How does a protein grip a surface that is greasy in the middle and charged around the edges? That is the chemical problem here. The target is an acyl-CoA thioester hydrolase from Thermoactinomycetaceae, a member of a group of enzymes that split the thioester bond of acyl-CoA molecules. The site offers Ile24, Pro26, Met27, Leu28 and Leu88, which favor oily partners. Close by sit acidic Asp29 and Glu83 and basic Arg55, Lys56 and Arg87, which favor opposite charge. A binder has to satisfy both kinds of neighbor at once.

Target sequence: MAGHQFFRSIGLSPAKLEAEEKVILPMLDAGCTFEKPLYYDDIITIHTSVEEISRKTIRLKHEVFRGETRSGHGHEIRGWVRESEGRLSAVPIPDEVRTLLEQDSSSEPQAPNPWLST

The binder is a nanobody, a single antibody domain that usually reaches its target with three variable loops, CDR1, CDR2 and CDR3. Its residues are numbered straight along the chain.

Starting nanobody sequence: DVQLVESGGGLVQAGGSLRVSCAASGRTSSLYARGWFRQAPGKEREFVAAIFWVGGDAYYADSVKGRFTISRDSAKNTVYLQMNSLKPEDTAVYYCAALDLDTLPGDDDDGDYDYWGQGTQVTVSS

Co-folded model of the target and the binder:
């Protein structure tokens, strides 16, 4: 959920990647740590950002807030994987995609990117 | 280092079932996918099935869809291939293979898996 929404929010459409490029973003690892209690009916916000970009993988950081208070944190690692007729191949992340991921910390609007399927 | 050990191969009659297993040992925490390949005499090795370790999504070759099921047991660090409705054409050496996050990228990235077992023979008689 959070990972797919994050990729969509920076202009990477998981559905378009799979349909047109035969690339999927499988979850390879995930974890979380609870720091403060959350109660039934609490409204939470999850902030997702890129923590690290490797040659073939992307590490996302998740921070869980209730209001202004961080109540937990987590991570997920996603692979850049080509799938063709059941064969799986982790391949290097394209330079264009790395640029989009690095702009995650940017505070400025960007020109339209070619990966967004709007 | 990573070691993959297959077991469970044997002789079975057509229409029968067989389950092969692959136990992994060593530094396996970075293995993100595991799968099965097979090679019949005189043929090239072909993909059979694969599973992503964390998410559990599975993929199959068209020739085995509906008959074979790949599954995993994380506690035993083992991947399984359940083979049902076996045909003589399924006769092959079945190899376990794994993909590793920590390997260096190769110049040739044509889908080769990083680690391979020694294989287990499956023979389907008429």
């Amino acid at each position: 959920m959070a990972g797919h929404q994050f990729f969509r929010s920076i202009g990477l459409s998981p559905a378009k990647l799979e349909a047109e490029e035969k690339v999927i973003l499988p979850m390879l690892d995930a974890g979380c740590t609870f720091e403060k209690p959350l109660y039934y009916d609490d409204i939470i916000t999850i902030h997702t950002s890129v923590e690290e970009i490797s040659r073939k993988t992307i590490r996302l950081k998740h921070e869980v807030f209730r209001g202004e208070t961080r109540s937990g944190h987590g991570h997920e690692i996603r692979g850049w994987v080509r799938e063709s007729e059941g064969r799986l191949s982790a391949v290097p992340i394209p330079d264009e995609v790395r640029t989009l991921l690095e702009q995650d910390s940017s505070s400025e609007p960007q020109a339209p990117n070619p990966w967004l399927s709007t | 280092d990573v070691q993959l050990v297959e077991s469970g191969g044997g002789l079975v009659q057509a229409g029968g079932s067989l389950r092969v297993s692959c136990a992994a040992s060593g530094r396996t925490s970075s293995l993100y996918a595991r799968g099965w390949f097979r090679q019949a005499p005189g043929k090239e090795r072909e993909f059979v099935a694969a599973i992503f370790w964390v998410g559990g999504d599975a993929y199959y070759a068209d020739s085995v869809k509906g008959r074979f099921t790949i599954s995993r047991d994380s506690a035993k660090n083992t991947v399984y291939l359940q083979m049902n409705s076996l045909k003589p054409e399924d006769t092959a050496v079945y190899y376990c293979a794994a993909l590793d996050l920590d390997t260096l990228p190769g110049d040739d990235d044509d889908g080769d898996y990083d680690y391979w077992g020694q294989g287990t023979q499956v023979t389907v008689s008429s």

Everything below, structures and outcomes alike, is computed; nothing has been measured in an assay. In each round, a mutation is made to the best design so far, the baseline, and compared with it. Try to answer each question before reading on.

Real talk: is leucine 101 to arginine bad news for binding?

Prediction: no, it's neutral news, and the baseline stays as it is. Leu101, in CDR3, packs against the target's Leu28. Arg101 keeps that contact, adds Ile77 and forms a salt bridge with Asp29. Nearby, the binder's Asp110 now pairs with Arg55 and Lys56, but Val54 loses Leu28 and Asp29. Perhaps the new charge pairing is offset by the lost packing.

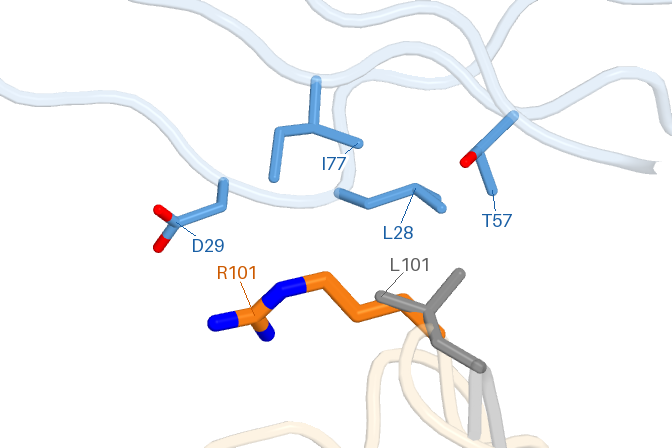
Close-up of leucine 101 to arginine, with the old side chain gray, the new one orange, and target residues Leu28, Asp29, Thr57 and Ile77 blue. The close-ups each come from a single predicted structure, whose polar contacts are dashed; the description keeps to bonds found in a majority of the models.

Does the variant with tyrosine 32 to isoleucine and glycine 111 to serine retain less affinity for the target than the baseline?

Prediction: no, it retains about the same, so neither mutation is carried forward. In CDR1, Ile32 still packs on Leu28, as Tyr32 does. In CDR3, residue 111 only grazes Arg87, Leu88 and Ser89, whether it is glycine or serine. Asp112 gains a salt bridge with Arg87 and Tyr113 packs on Leu88, while Tyr59 loses Glu83. The pair was modelled together, so the separate effects stay hidden.

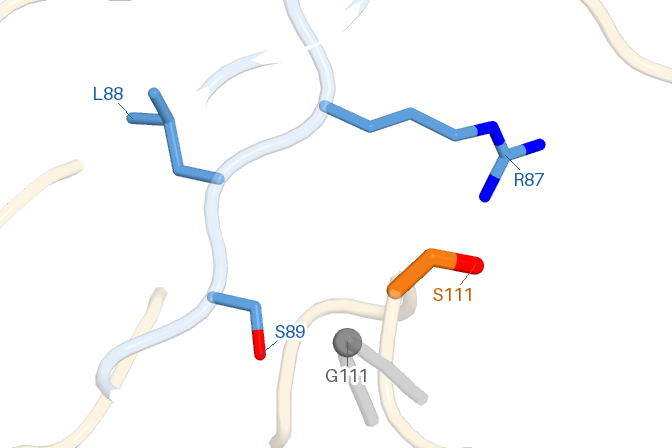
Close-up of glycine 111 to serine, with target residues Arg87, Leu88 and Ser89.

Sorry to bother you, but is phenylalanine 52 to glycine a favourable change for binding the target?

Prediction: no, very unfavourable, and the baseline keeps its phenylalanine. Phe52, in CDR2, packs against four oily target residues: Ile24, Pro26, Leu28 and Leu88. With Gly52, the model finds no binding arrangement it can trust. The likely reason is simple: glycine has no side chain to cover that greasy patch.

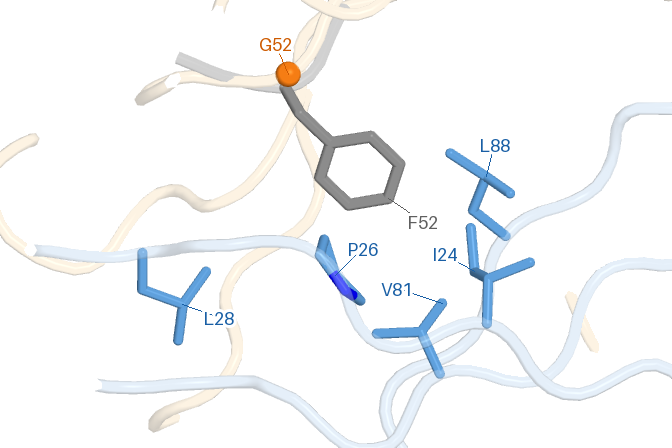
Close-up of phenylalanine 52 to glycine, with target residues Ile24, Pro26, Leu28, Val81 and Leu88.

Is leucine 99 to arginine bad news?

Prediction: no, neutral again, and the baseline is unchanged. Leu99, in CDR3, makes only light contact with Leu88. The side chain of Arg99 hydrogen-bonds to the backbone of that same residue. Leu104 also packs on Ala90, the backbone of Gly106 hydrogen-bonds to Lys56, and the side chain of Asp109 reaches the backbone of Ala90. That is a longer list of contacts with no predicted gain, and the contacts do not explain why.

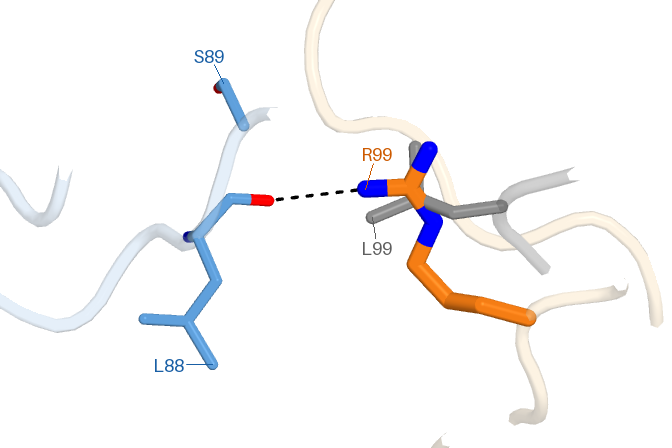
Close-up of leucine 99 to arginine, with target residues Leu88 and Ser89.

Does a variant with phenylalanine 52 to isoleucine and aspartate 109 to tyrosine hold less affinity than the baseline?

Prediction: no, it holds about the same, and both mutations are set aside. Ile52 keeps only Pro26 of the four residues Phe52 packs on. In CDR3, Asp109 brushes Lys56 and residues 89 to 92 of the target, whereas Tyr109 packs on Ser89. Tyr32 gains packing on Ala90 and a side-chain hydrogen bond to its backbone, and Phe37 packs on Arg87. Those gains may make up for what Ile52 gives away, though the pair cannot be split.

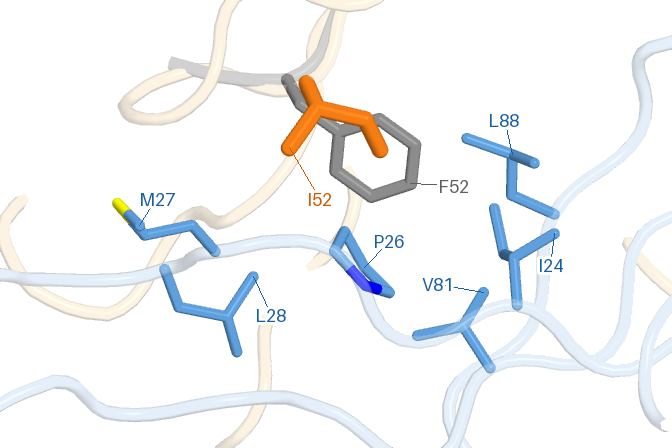
Close-up of phenylalanine 52 to isoleucine, with target residues Ile24, Pro26, Met27, Leu28, Val81 and Leu88.

Could you say whether glycine 111 to aspartate is a favourable change?

Prediction: yes, favourable, and Asp111 joins the baseline. The contact list hardly moves: Asp111 touches Arg87, Leu88 and Ser89 as lightly as Gly111 does. What changes is charge. A negative side chain near positive Arg87 plausibly helps by attraction, although the model shows no salt bridge between them.

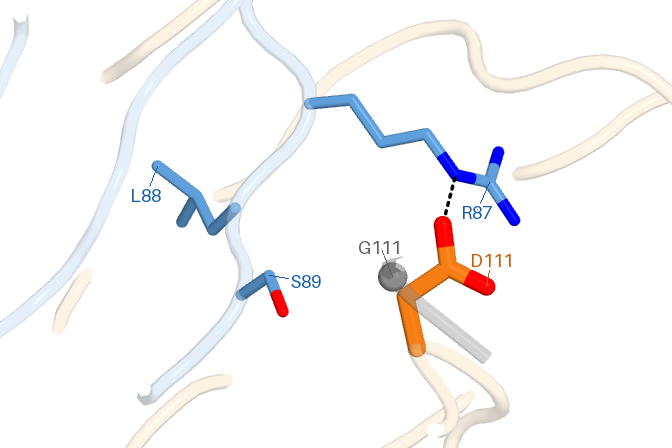
Close-up of glycine 111 to aspartate, with target residues Arg87, Leu88 and Ser89.

With Asp111 in place, is leucine 101 to phenylalanine bad news for binding?

Prediction: no, neutral news, so Leu101 stays. In this baseline, Leu101 packs on Leu28 and Ile77. Phe101 keeps Leu28, gives up Ile77, and spreads over Thr57, Gly79, Val81 and Ala90. Leu99 also gains Leu88, while Val54 loses Met27. The larger ring reaches more of the target, but perhaps only by trading away contacts that were already useful.

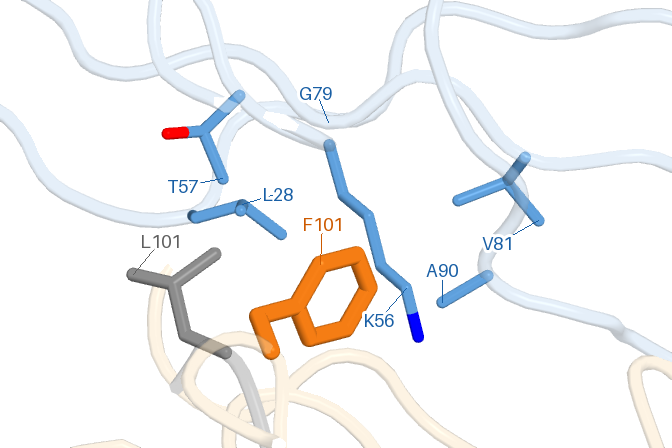
Close-up of leucine 101 to phenylalanine, the old binder laid onto the new pose, with target residues Leu28, Lys56, Thr57, Gly79, Val81 and Ala90.

Does the tyrosine 113 to methionine variant retain less affinity than the baseline?

Prediction: yes, far less, and Tyr113 is kept. This CDR3 residue only skims Leu88, yet with Met113 the model loses any dependable placement of the binder. So slight a contact does not explain so large a drop. Tyr113 may matter more for the loop's own shape than for touching the target, but that is a guess.

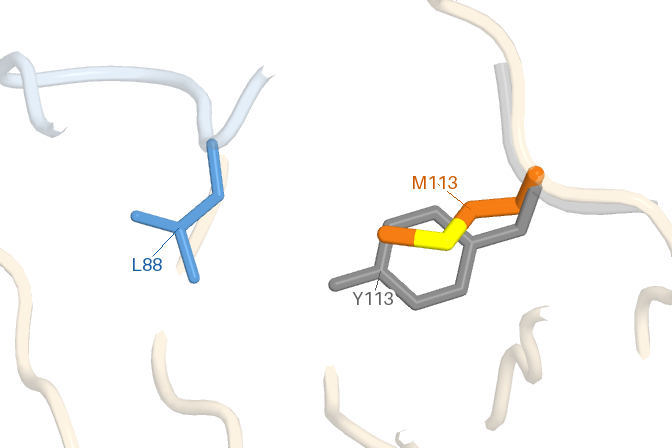
Close-up of tyrosine 113 to methionine, with target residue Leu88.

Is aspartate 107 to alanine a favourable change for binding the target?

Prediction: no, unfavourable, and Asp107 remains. Residue 107, in CDR3, hydrogen-bonds to Lys56 through its backbone, and Ala107 still does so. The lost part is the acidic side chain. Removing a negative charge close to a positive lysine probably weakens the attraction between them.

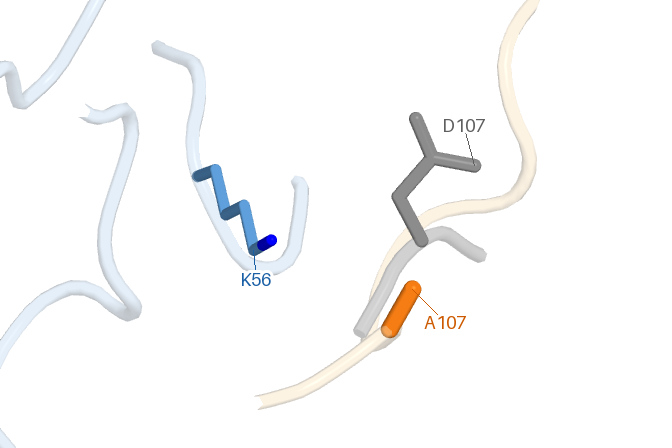
Close-up of aspartate 107 to alanine, with target residue Lys56.

Real talk again: are glycine 55 to tyrosine and leucine 104 to histidine, made together, bad news?

Prediction: yes, binding suffers, and neither is carried forward. In CDR2, Gly55 barely meets Met27, while Tyr55 packs on it. In CDR3, Leu104 packs on Thr57, while His104 has no lasting contact. Tyr113 gains a side-chain hydrogen bond to the backbone of Leu88, but Val54 loses Met27 and Leu28, and Tyr59 loses Ile24. The lost oily packing may outweigh the gains; which mutation is to blame cannot be told.

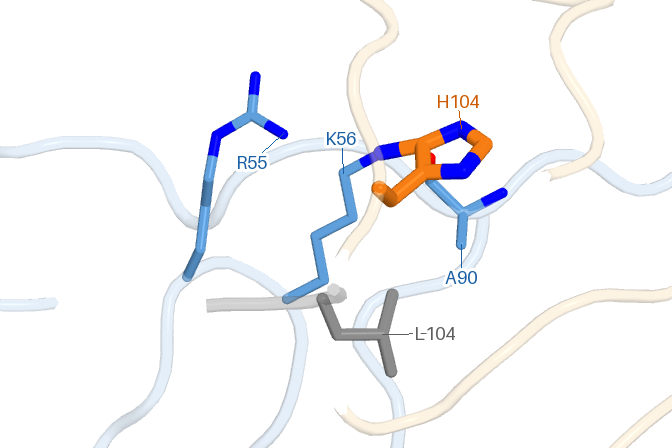
Close-up of leucine 104 to histidine, the old binder laid onto the new pose, with target residues Arg55, Lys56 and Ala90.

Does aspartate 109 to glycine leave the binder with less affinity than the baseline?

Prediction: yes, it retains less, and Asp109 stays. Asp109 lightly touches Lys56; Gly109 has no steady contact at all. Glycine brings neither a charge for the lysine nor a side chain to pack, which probably costs binding. Tyr109, in the earlier pair that held level, also lacks the charge but finds packing on Ser89.

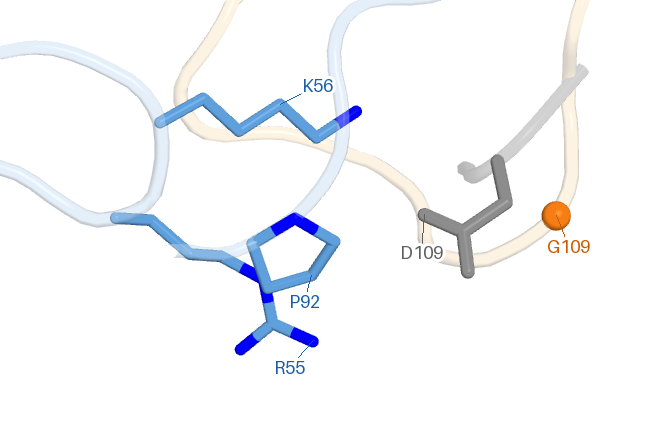
Close-up of aspartate 109 to glycine, with target residues Arg55, Lys56 and Pro92.

Might tyrosine 59 to valine be a favourable change?

Prediction: no, unfavourable, and the tyrosine is kept. Tyr59, in CDR2, packs on Ile24, Glu83 and Leu88. Val59 holds on to Glu83 and Leu88 but loses Ile24, and framework residue Phe47 lets go of Arg87. Valine is smaller and not aromatic, so it likely covers less of the surface.

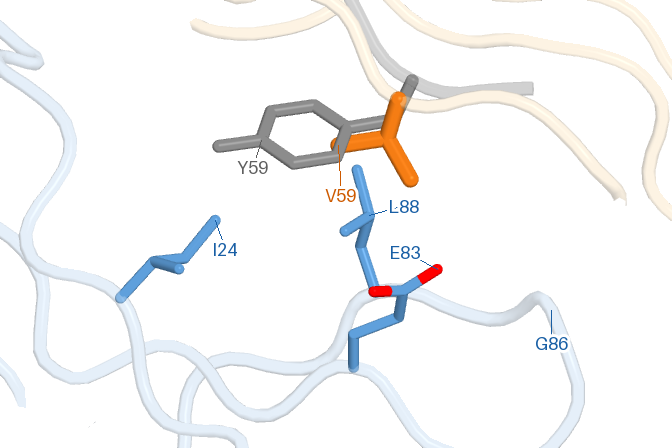
Close-up of tyrosine 59 to valine, with target residues Ile24, Glu83, Gly86 and Leu88.

Are alanine 33 to leucine and glycine 106 to aspartate, together, bad news for binding?

Prediction: no, good news: binding rises, and both join Asp111 in the baseline. Ala33, in CDR1, has no steady target contact, while Leu33 packs on Leu88. In CDR3, residue 106 lacks a steady contact before and after. Leu104 also gains Ala90. Extra oily packing from Leu33 is a reasonable explanation, but Asp106 came along with it, so the credit stays shared.

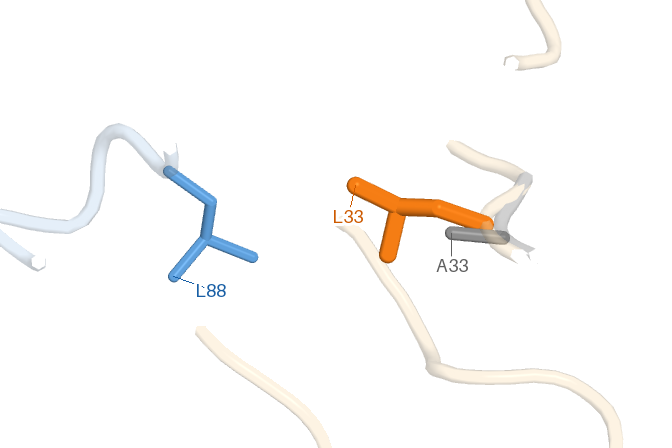
Close-up of alanine 33 to leucine, with target residue Leu88.

Does a variant with leucine 33 to phenylalanine and leucine 101 to isoleucine retain less affinity than this new baseline?

Prediction: yes, far less, so both leucines stay. Oddly, the mutated positions keep their partners: Phe33 packs on Leu88, and Ile101 on Leu28 and Ile77. The losses lie elsewhere, with Phe47 leaving Arg87 and Tyr59 leaving Ile24. Changed side-chain shape may disturb the neighbors, but the contacts do not fully account for the size of the fall or separate the two mutations.

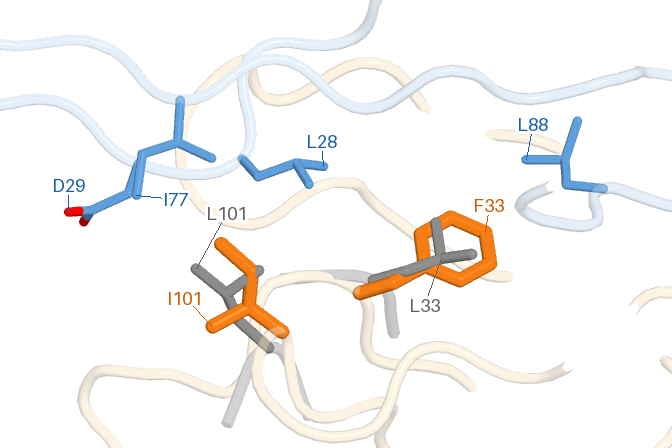
Close-up of leucine 33 to phenylalanine and leucine 101 to isoleucine, with target residues Leu28, Asp29, Ile77 and Leu88.

Would you call glycine 55 to leucine a favourable change?

Prediction: yes, favourable, and Leu55 enters the baseline beside Leu33, Asp106 and Asp111. Gly55 only grazes Met27, whereas Leu55 packs on it. An oily side chain against an oily methionine is a natural match, and this mutation was made alone, so the predicted gain belongs to it.

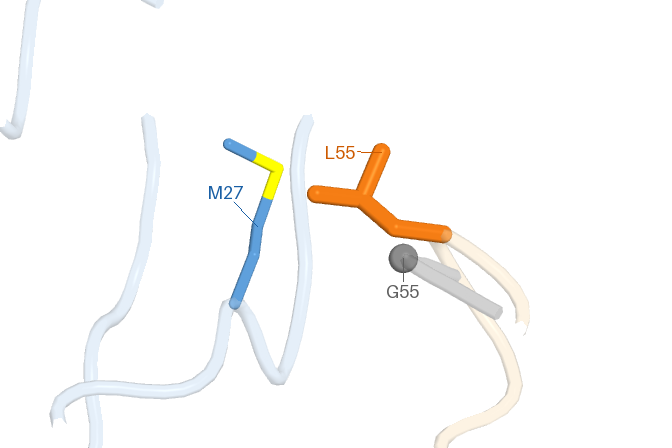
Close-up of glycine 55 to leucine, with target residue Met27.

Is tyrosine 32 to leucine bad news for binding?

Prediction: yes, binding suffers severely, and Tyr32 stays. Tyr32 packs on Leu28; with Leu32, no trustworthy arrangement emerges. Oiliness alone evidently does not rescue this position in the current baseline. Yet Ile32 held level earlier, alongside Ser111 in a different background, so the contacts offer no tidy reason for the collapse.

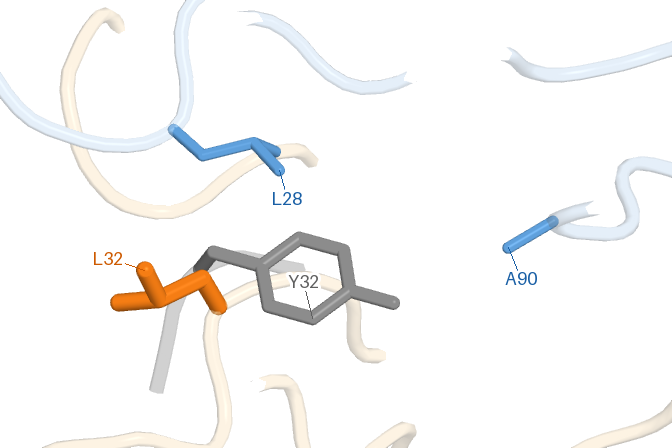
Close-up of tyrosine 32 to leucine, with target residues Leu28 and Ala90.

The best design overall is therefore the baseline carrying Leu33, Leu55, Asp106 and Asp111. It is predicted to bind far better than the starting nanobody, and its modelled interface is confident.

Final nanobody sequence: DVQLVESGGGLVQAGGSLRVSCAASGRTSSLYLRGWFRQAPGKEREFVAAIFWVLGDAYYADSVKGRFTISRDSAKNTVYLQMNSLKPEDTAVYYCAALDLDTLPDDDDDDDYDYWGQGTQVTVSS

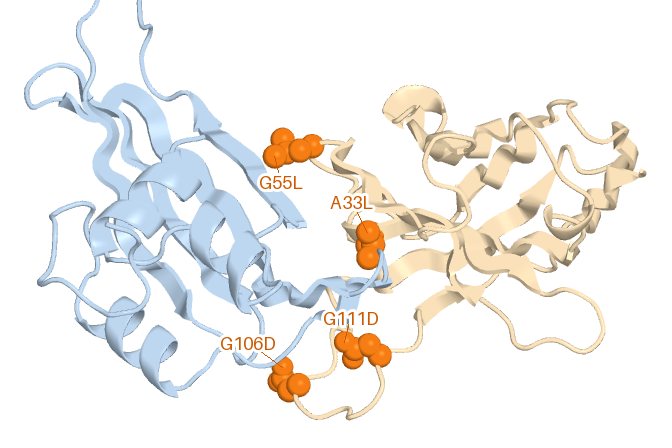
The whole final complex, with the target pale blue, the binder pale orange, and the side chains that differ from the start shown as orange spheres.

So what does this target want from a binder? The predictions favor an oily center. Phe52 covers Ile24, Pro26, Leu28 and Leu88; glycine there is ruinous, while isoleucine held level only with Tyr109 beside it. Tyr59 is preferred to valine. Leu55 suits Met27, and Leu33 suits Leu88, though its benefit was seen only together with Asp106. Leu101 serves well against Leu28 and Ile77; arginine and phenylalanine there bring no predicted gain.

Around that center, the predictions favor acidic CDR3 side chains facing the basic Lys56 and Arg87. Asp107 and Asp109 are better kept than cut back to alanine or glycine, and Asp111 improves on glycine.

Tyr32 and Tyr113 deserve caution: leucine at 32 and methionine at 113 are both predicted to be severely harmful, for reasons the contacts leave open. Pairing Phe33 with Ile101, or Tyr55 with His104, is also best avoided, though the culprit in each pair is unknown. Above all, a longer list of contacts does not guarantee a better predicted binder: what a mutation takes from its neighbors counts too.